A tyrosine lies beside a proline between the two cysteines of the Cys-Pro-Tyr-Cys motif in this Eubacteriales glutaredoxin, at the heart of the surface that a nanobody (VHH) is designed to cover. All structures and outcomes described here are computed predictions rather than measurements, and real binding may differ.

Target sequence: MEIILFEYPGCPYCRQAERIIKQLKEEHPEYQNIEITVIDEVEHPEIADQYQYYYTPCFFKDRTKLYEADPSWSEGEVKEKLNRMFQELAK

Starting nanobody: QVQLVESGGGLVQPGGSLRLSCAASGFISRNDVMSWVRQAPGEGFEWVSSILGAGDTDDGDSAKGRFTTSRDDAKNTLYLQMSNLQPEDTGVYYCATELYGYRDRGVVSWGQGTQVTVSS

This is the structural model for those sequences.
């Protein structure tokens, strides 16, 4: 199972999500086996251009978008949404 | 095009406090990232902190435990409350806005900066 994460260097929302994912994996051992392939969209625009998204971080399973950041979300809302994504992936 | 004007800098003694302001004129989306960046004499730029659209902050190593970043959306004003200032905090402090989106990202505006000097 391949999960793709699009991000870019210095993205504040990507740093936020990374902290939260670390927390979620510590709290939920069942999430530890979920591997995420990180793609830097600036370094690999030819890959990023094949997907439909606007905000980072953005997660896909194959070509299906699982999560796309929304700048209006608080850190708590981000954690809730990322947890739901990981719950589905752990099934 | 947004204009950013920093203020509140000055000369303080070590251990002192300052509150910097960054007034924005023109349109800023509440969803844009706003940041504080500083430049010491003869040095490159150092990221100090950012505030995200919902108001959560992301602090650089120099800011942790000493500086607090906040934003007043109604006034389009960014603040940096600095405490326990030391000589190495000396520099010009800038505020900046960044676009946040695929292919449209990057620093859009910088202020002219405000000088902070920490000296006995």
């Amino acid at each position: 199972m391949e999960i793709i994460l699009f991000e870019y260097p210095g993205c504040p929302y990507c740093r936020q999500a990374e902290r939260i994912i670390k927390q979620l994996k510590e709290e939920h051992p069942e999430y530890q086996n979920i591997e995420i392939t990180v793609i830097d969209e600036v370094e690999h625009p030819e890959i990023a251009d094949q997907y439909q998204y606007y905000y980072t971080p953005c997660f896909f399973k194959d070509r299906t978008k699982l999560y796309e950041a929304d700048p209006s979300w608080s850190e708590g809302e981000v954690k809730e949404k990322l947890n739901r994504m990981f719950q589905e992936l752990a099934k | 095009q947004v204009q950013l004007v920093e203020s509140g800098g000055g000369l303080v003694q070590p251990g002192g406090s300052l509150r910097l302001s960054c007034a924005a004129s023109g349109f800023i989306s509440r969803n844009d990232v706003m940041s504080w960046v500083r430049q010491a004499p003869g040095e490159g730029f150092e990221w100090v902190s950012s505030i995200l659209g919902a108001g959560d902050t992301d602090d650089g190593d120099s800011a942790k435990g000493r500086f607090t970043t906040s934003r007043d959306d109604a006034k389009n004003t960014l603040y940096l409350q600095m405490s326990n200032l030391q000589p190495e905090d000396t520099g010009v402090y800038y505020c900046a806005t960044e676009l946040y989106g695929y292919r449209d990202r990057g620093v859009v505006s910088w202020g002219q900066g405000t000088q902070v000097t920490v000296s006995s």

Numbering runs sequentially along each chain, without an antibody scheme. In the starting design, the first lead, binder Val33 and Leu52 rest on the target's Pro12 and Tyr13, while CDR3 reaches a patch of tyrosines and acidic residues.

The first variant, D56H, replaces a CDR2 aspartate that hydrogen-bonds to the backbone of target Glu75 despite their like charges. It ranks far worse. No reliable pose emerges, so the importance of that bond can only be inferred.

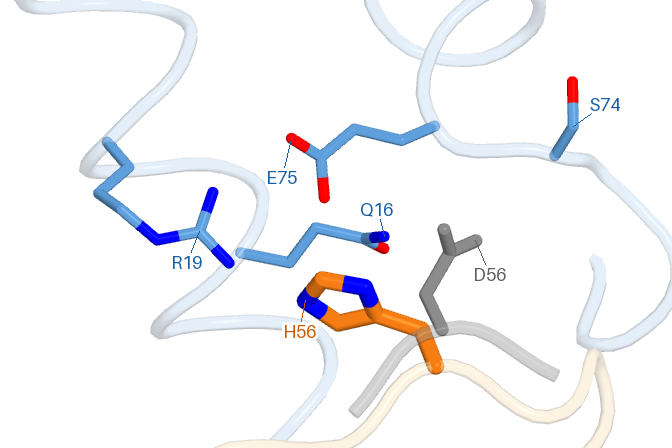
D56H near target Gln16 and Glu75, with the old side chain gray, the new one orange and target residues blue. The close-ups each come from a single predicted structure, whose polar contacts are dashed; the description keeps to bonds found in a majority of the models.

Y100W alters a CDR3 tyrosine that lies against target Tyr13, Tyr55, Thr56 and Pro71 and bonds to the Thr56 backbone. The substitution is expected to help, and the variant becomes the current lead. Tryptophan gives up the bond but also reaches target Tyr8 and Ala69, so broader packing may compensate.

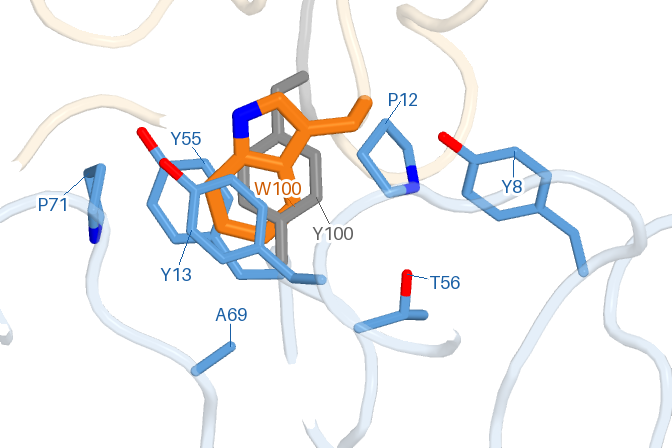
Y100W among target Tyr8, Tyr13, Tyr55 and Pro71.

W100S removes that indole from its largely aromatic surroundings. The result is a poorer predicted binder. Serine touches only target Pro12 and Tyr13, and a small polar group may be ill suited to these rings.

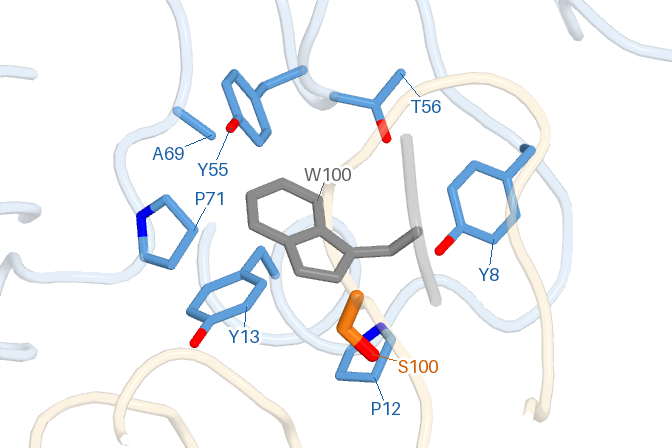
W100S beside target Pro12, Tyr13 and Tyr55.

D104S changes a CDR3 aspartate that contacts and hydrogen-bonds to target Tyr54. This variant ranks worse. Serine instead bonds through its backbone to target Tyr8, and losing the Tyr54 link probably unsettles the loop.

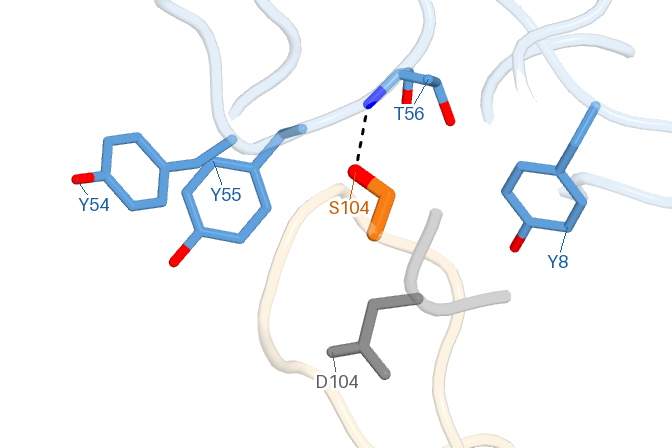
D104S near target Tyr8 and Tyr54, with the old binder laid onto the new pose.

G53A and D58E in CDR2 come together with Y102R in CDR3. Gly53 makes a backbone bond to target Tyr13, and Asp58 pairs with target Arg15 and Arg19. Tyr102 lies on target Glu41, Ala48, Tyr53 and Tyr54 and bonds to Asp49. The combination ranks better, and all three substitutions are carried forward. Ala53 adds contact with target Pro71, Glu58 keeps target Arg19 and meets Gln16, and Arg102 forms a salt bridge with target Asp49 in place of binder Arg103. Closer packing and charge pairing are both plausible causes, but no substitution is isolated.

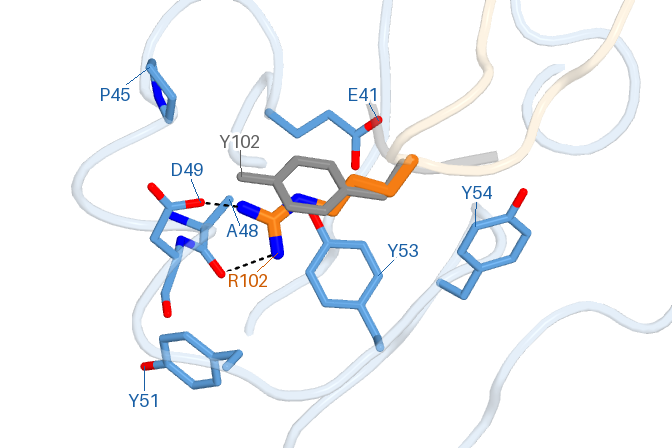
Y102R beside target Ala48, Asp49, Tyr53 and Tyr54.

D56E and L99Y alter the aspartate bonded to target Glu75 and a CDR3 leucine that grazes target Tyr8. Together they are expected to hurt greatly. Glu56 keeps the bond and Tyr99 only brushes target Tyr55, while binder Val33 loses target Pro12. The larger side chains may disturb the fit nearby, though the contacts do not show which is responsible.

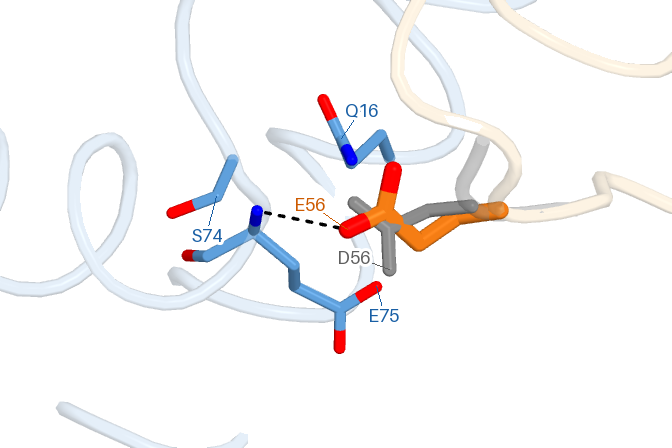
D56E near target Gln16, Ser74 and Glu75.

L99E puts a charge in place of the same leucine at the fringe of target Tyr8. The ranking is essentially unchanged, and the current lead stays. Glutamate makes equally little contact, which suggests a peripheral position.

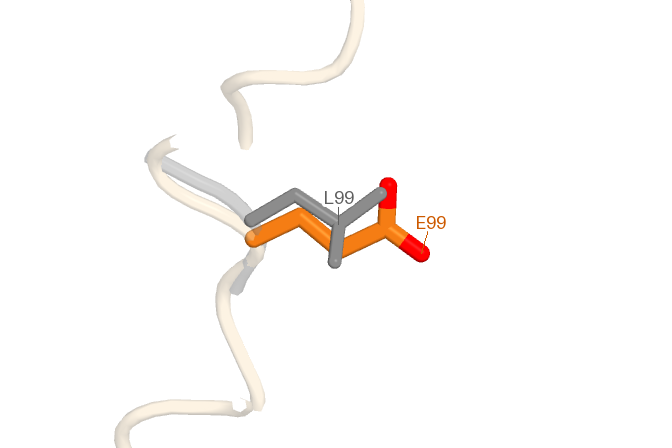
L99E, with no target residue close enough to be drawn.

The next variant combines A54S, G101P and R102Q. Ala54 skims the target loop from Pro71 to Ser74, Gly101 skims target Tyr54 and Tyr55, and Arg102 holds target Asp49 and the Ala48 and Tyr54 backbones. It is a much poorer predicted binder. Ser54 remains marginal and Pro101 meets target Tyr55, but Gln102 keeps none of the arginine's bonds. Either that loss or proline's restriction of the backbone could be responsible.

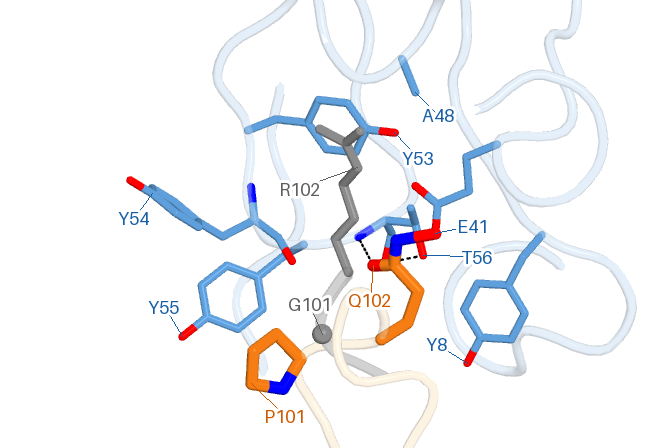
R102Q and G101P near target Tyr53, Tyr54 and Tyr55.

E98M and R103Y change CDR3 residues that only lightly touch the target, the former at Pro12 and the latter at Asp49 and Tyr54. The pair ranks worse. Met98 finds no lasting partner, Tyr103 leans on target Tyr54, and binder Val33 again leaves target Pro12. Removing a positive charge near the acidic patch may contribute.

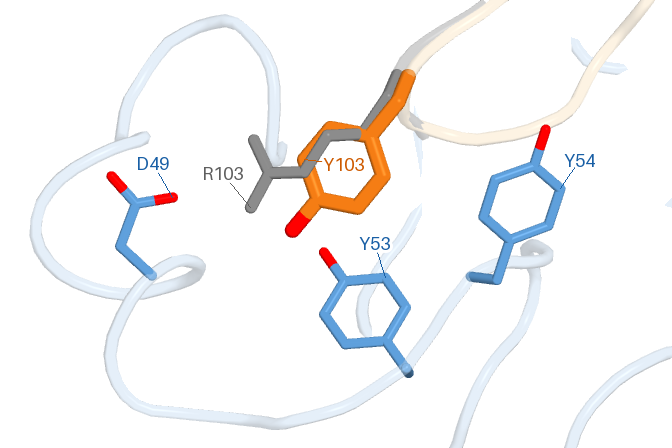
R103Y beside target Asp49, Tyr53 and Tyr54.

N31L and W100A replace a CDR1 asparagine resting on target Pro71 and the tryptophan spanning target Tyr13, Tyr55, Thr56, Ala69 and Pro71. This is a better predicted binder and becomes the current lead. Leu31 makes scant contact, while Ala100 sits on target Pro12. Binder Asp59 and Asp61 now engage target Arg15, and the backbone of binder Gly101 bonds to target Tyr8. Binder Arg102 releases target Ala48 and Asp49, which binder Arg103 takes over. The gain may come from this rearrangement, although neither substitution can be credited alone.

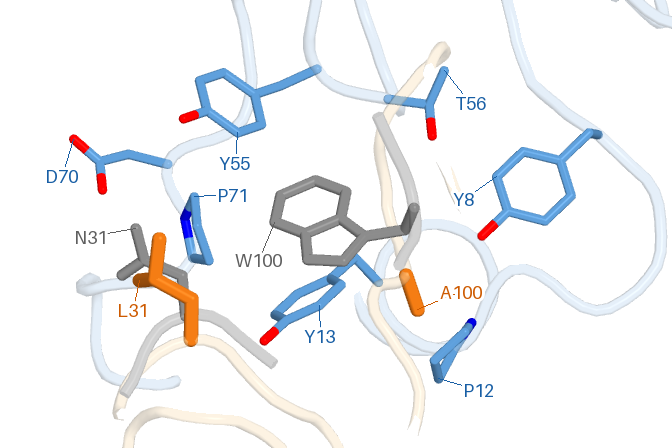
W100A and N31L near target Pro12, Tyr13 and Pro71.

A100G, D104S and V107Y alter the alanine on target Pro12 and two CDR3 residues with no stable contact in the current lead. The variant ranks far worse. Gly100 and Ser104 merely graze the target, Tyr107 stays clear, and binder Gly101 loses its bond to target Tyr8. A loosened loop is a possible cause.

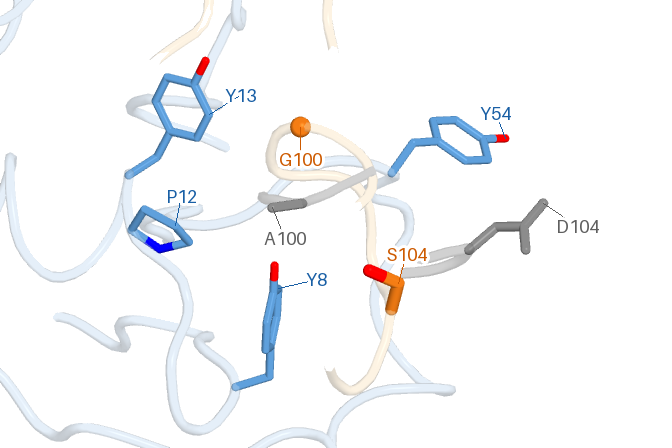
A100G and D104S near target Tyr8, Pro12 and Tyr54.

L52E, E58A and R102P replace the leucine covering target Pro12, Tyr13 and Gln16, the glutamate paired with target Arg19, and the arginine now lying on target Tyr55. They are expected to hurt severely. The nanobody cannot be placed with confidence, so a buried charge, a lost salt bridge and a constrained backbone all remain possible explanations.

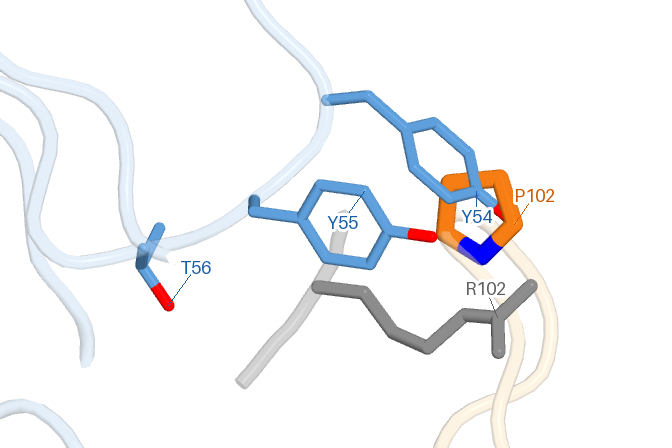
R102P near target Tyr54, Tyr55 and Thr56, with the variant laid onto the earlier design's pose.

A100G and D104S next appear as a pair, changing the alanine on target Pro12 and the unengaged aspartate. Predicted binding is far poorer. Gly100 makes only glancing contacts and the Ser104 backbone bonds to target Glu41, while binder Arg105 and Asp61 lose their salt bridges. A large drop therefore does not require V107Y.

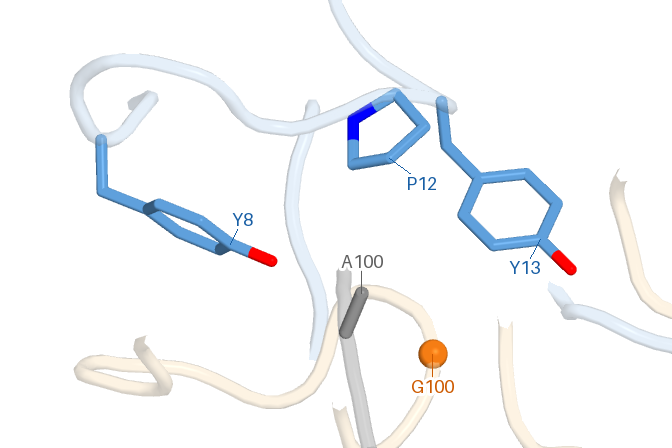
A100G near target Tyr8, Pro12 and Tyr13.

A100G alone removes just the methyl group touching target Pro12. It ranks worse. Glycine hardly engages the nearby rings, and the binder's Asp59 and Asp61 links to target Arg15 disappear, so the methyl may help seat the nanobody. The milder drop implies that D104S adds a cost of its own in the preceding pair.

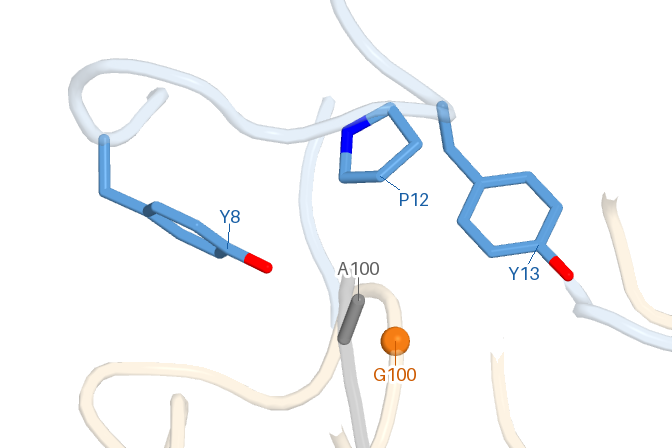
A100G beside target Pro12, with Tyr8 and Tyr13 also drawn.

Another variant joins A100G to R103G and R105G. Besides the alanine on target Pro12, this removes Arg103, which bridges target Glu41 and Asp49 and lies along Ala48, Tyr53 and Tyr54, and Arg105, which meets target Tyr8 and pairs with Glu41. It is a far poorer predicted binder. The glycines make little or no contact, consistent with a loss of both charge pairing and packing.

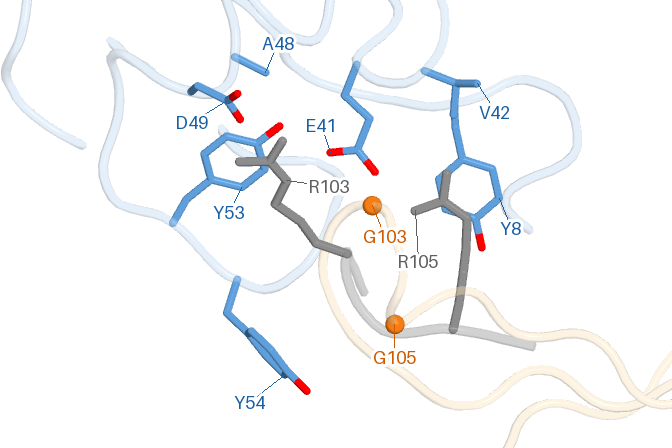
R103G and R105G near target Tyr8, Glu41 and Asp49.

R103G and R105G by themselves take the same arginines off the acidic patch while retaining Ala100. This is expected to hurt, though less than the triple substitution. Both glycines make only faint contact, and binder Arg102 moves onto target Glu41 and Ala48, apparently without making up for the missing salt bridges.

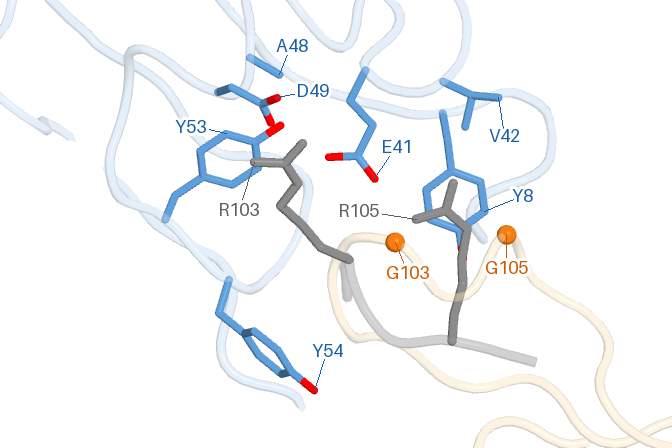
R103G and R105G beside target Glu41, Asp49 and Tyr54.

L99E with R103G changes a leucine that now lacks stable contact and the arginine bridging target Glu41 and Asp49. The variant ranks worse. Glu99 stays unengaged, and Gly103 offers only a backbone bond to target Glu41. Since L99E is neutral in an earlier lead, the lost arginine is the likelier cause.

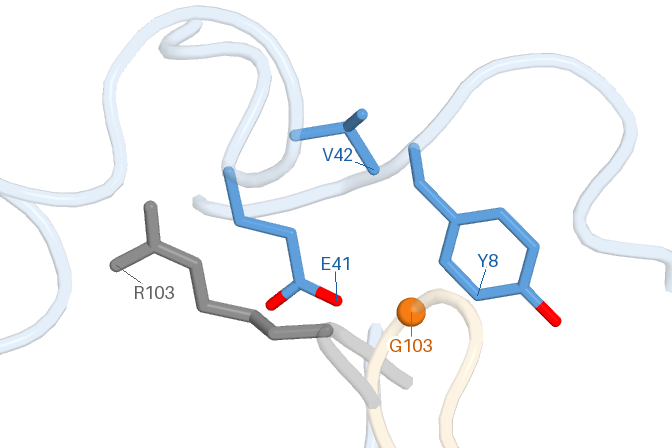
R103G near target Tyr8, Glu41 and Val42, with the old binder laid onto the new pose.

R103G with D104S replaces that bridging arginine and its unengaged neighbour. The outcome is a poorer predicted binder. The pose shifts, and both new residues just brush target Tyr54. Binder Arg102 recovers target Asp49, but contacts with target Pro12 and Arg15 are lost, which may outweigh that gain.

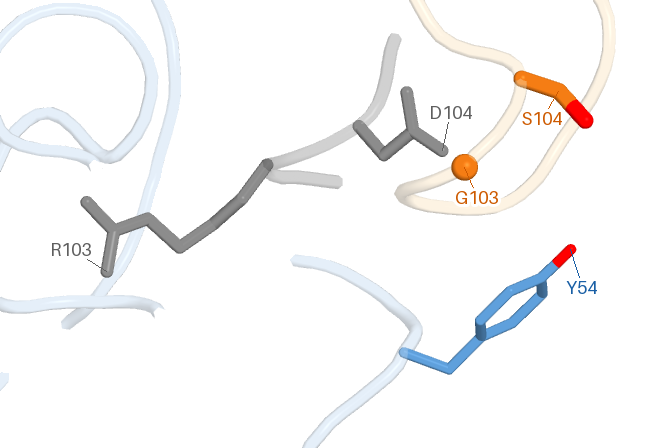
R103G and D104S near target Tyr54, with the old binder laid onto the new pose.

The best design overall carries N31L, G53A, D58E, Y100A and Y102R relative to the start. It ranks far better than the starting nanobody, and its interface is predicted with moderate confidence.

Final sequence: QVQLVESGGGLVQPGGSLRLSCAASGFISRLDVMSWVRQAPGEGFEWVSSILAAGDTEDGDSAKGRFTTSRDDAKNTLYLQMSNLQPEDTGVYYCATELAGRRDRGVVSWGQGTQVTVSS

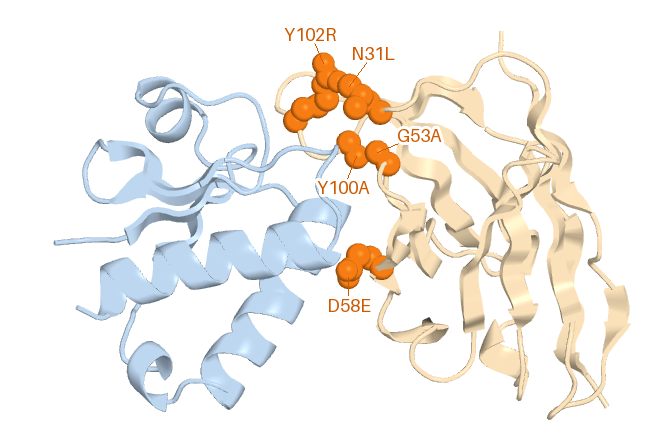
The whole final complex, with the target pale blue, the binder pale orange and side chains that differ from the start as orange spheres.

Against this target, the predictions favor nonpolar cover for Pro12 and Tyr13, supplied by binder Val33 and Leu52, with binder Ala53 against target Pro71. They favor acidic binder residues at 58 and 61 opposite target Arg19 and Arg15, and aspartate at 56 against the backbone of target Glu75. Binder position 100 accommodates tryptophan or, alongside Leu31, the better-ranked alanine, whereas serine and glycine fare poorly. In CDR3, the preferred arrangement has the Gly101 backbone bonded to target Tyr8 and Thr56 and arginines at 102, 103 and 105 lying on the target's tyrosines, with the latter two paired to the acidic patch of Glu41 and Asp49. The predictions disfavor stripping those arginines or replacing binder Asp104 with serine. Charge at binder position 52 and proline at 101 or 102 also appear unfavorable, although that evidence comes only from combined substitutions.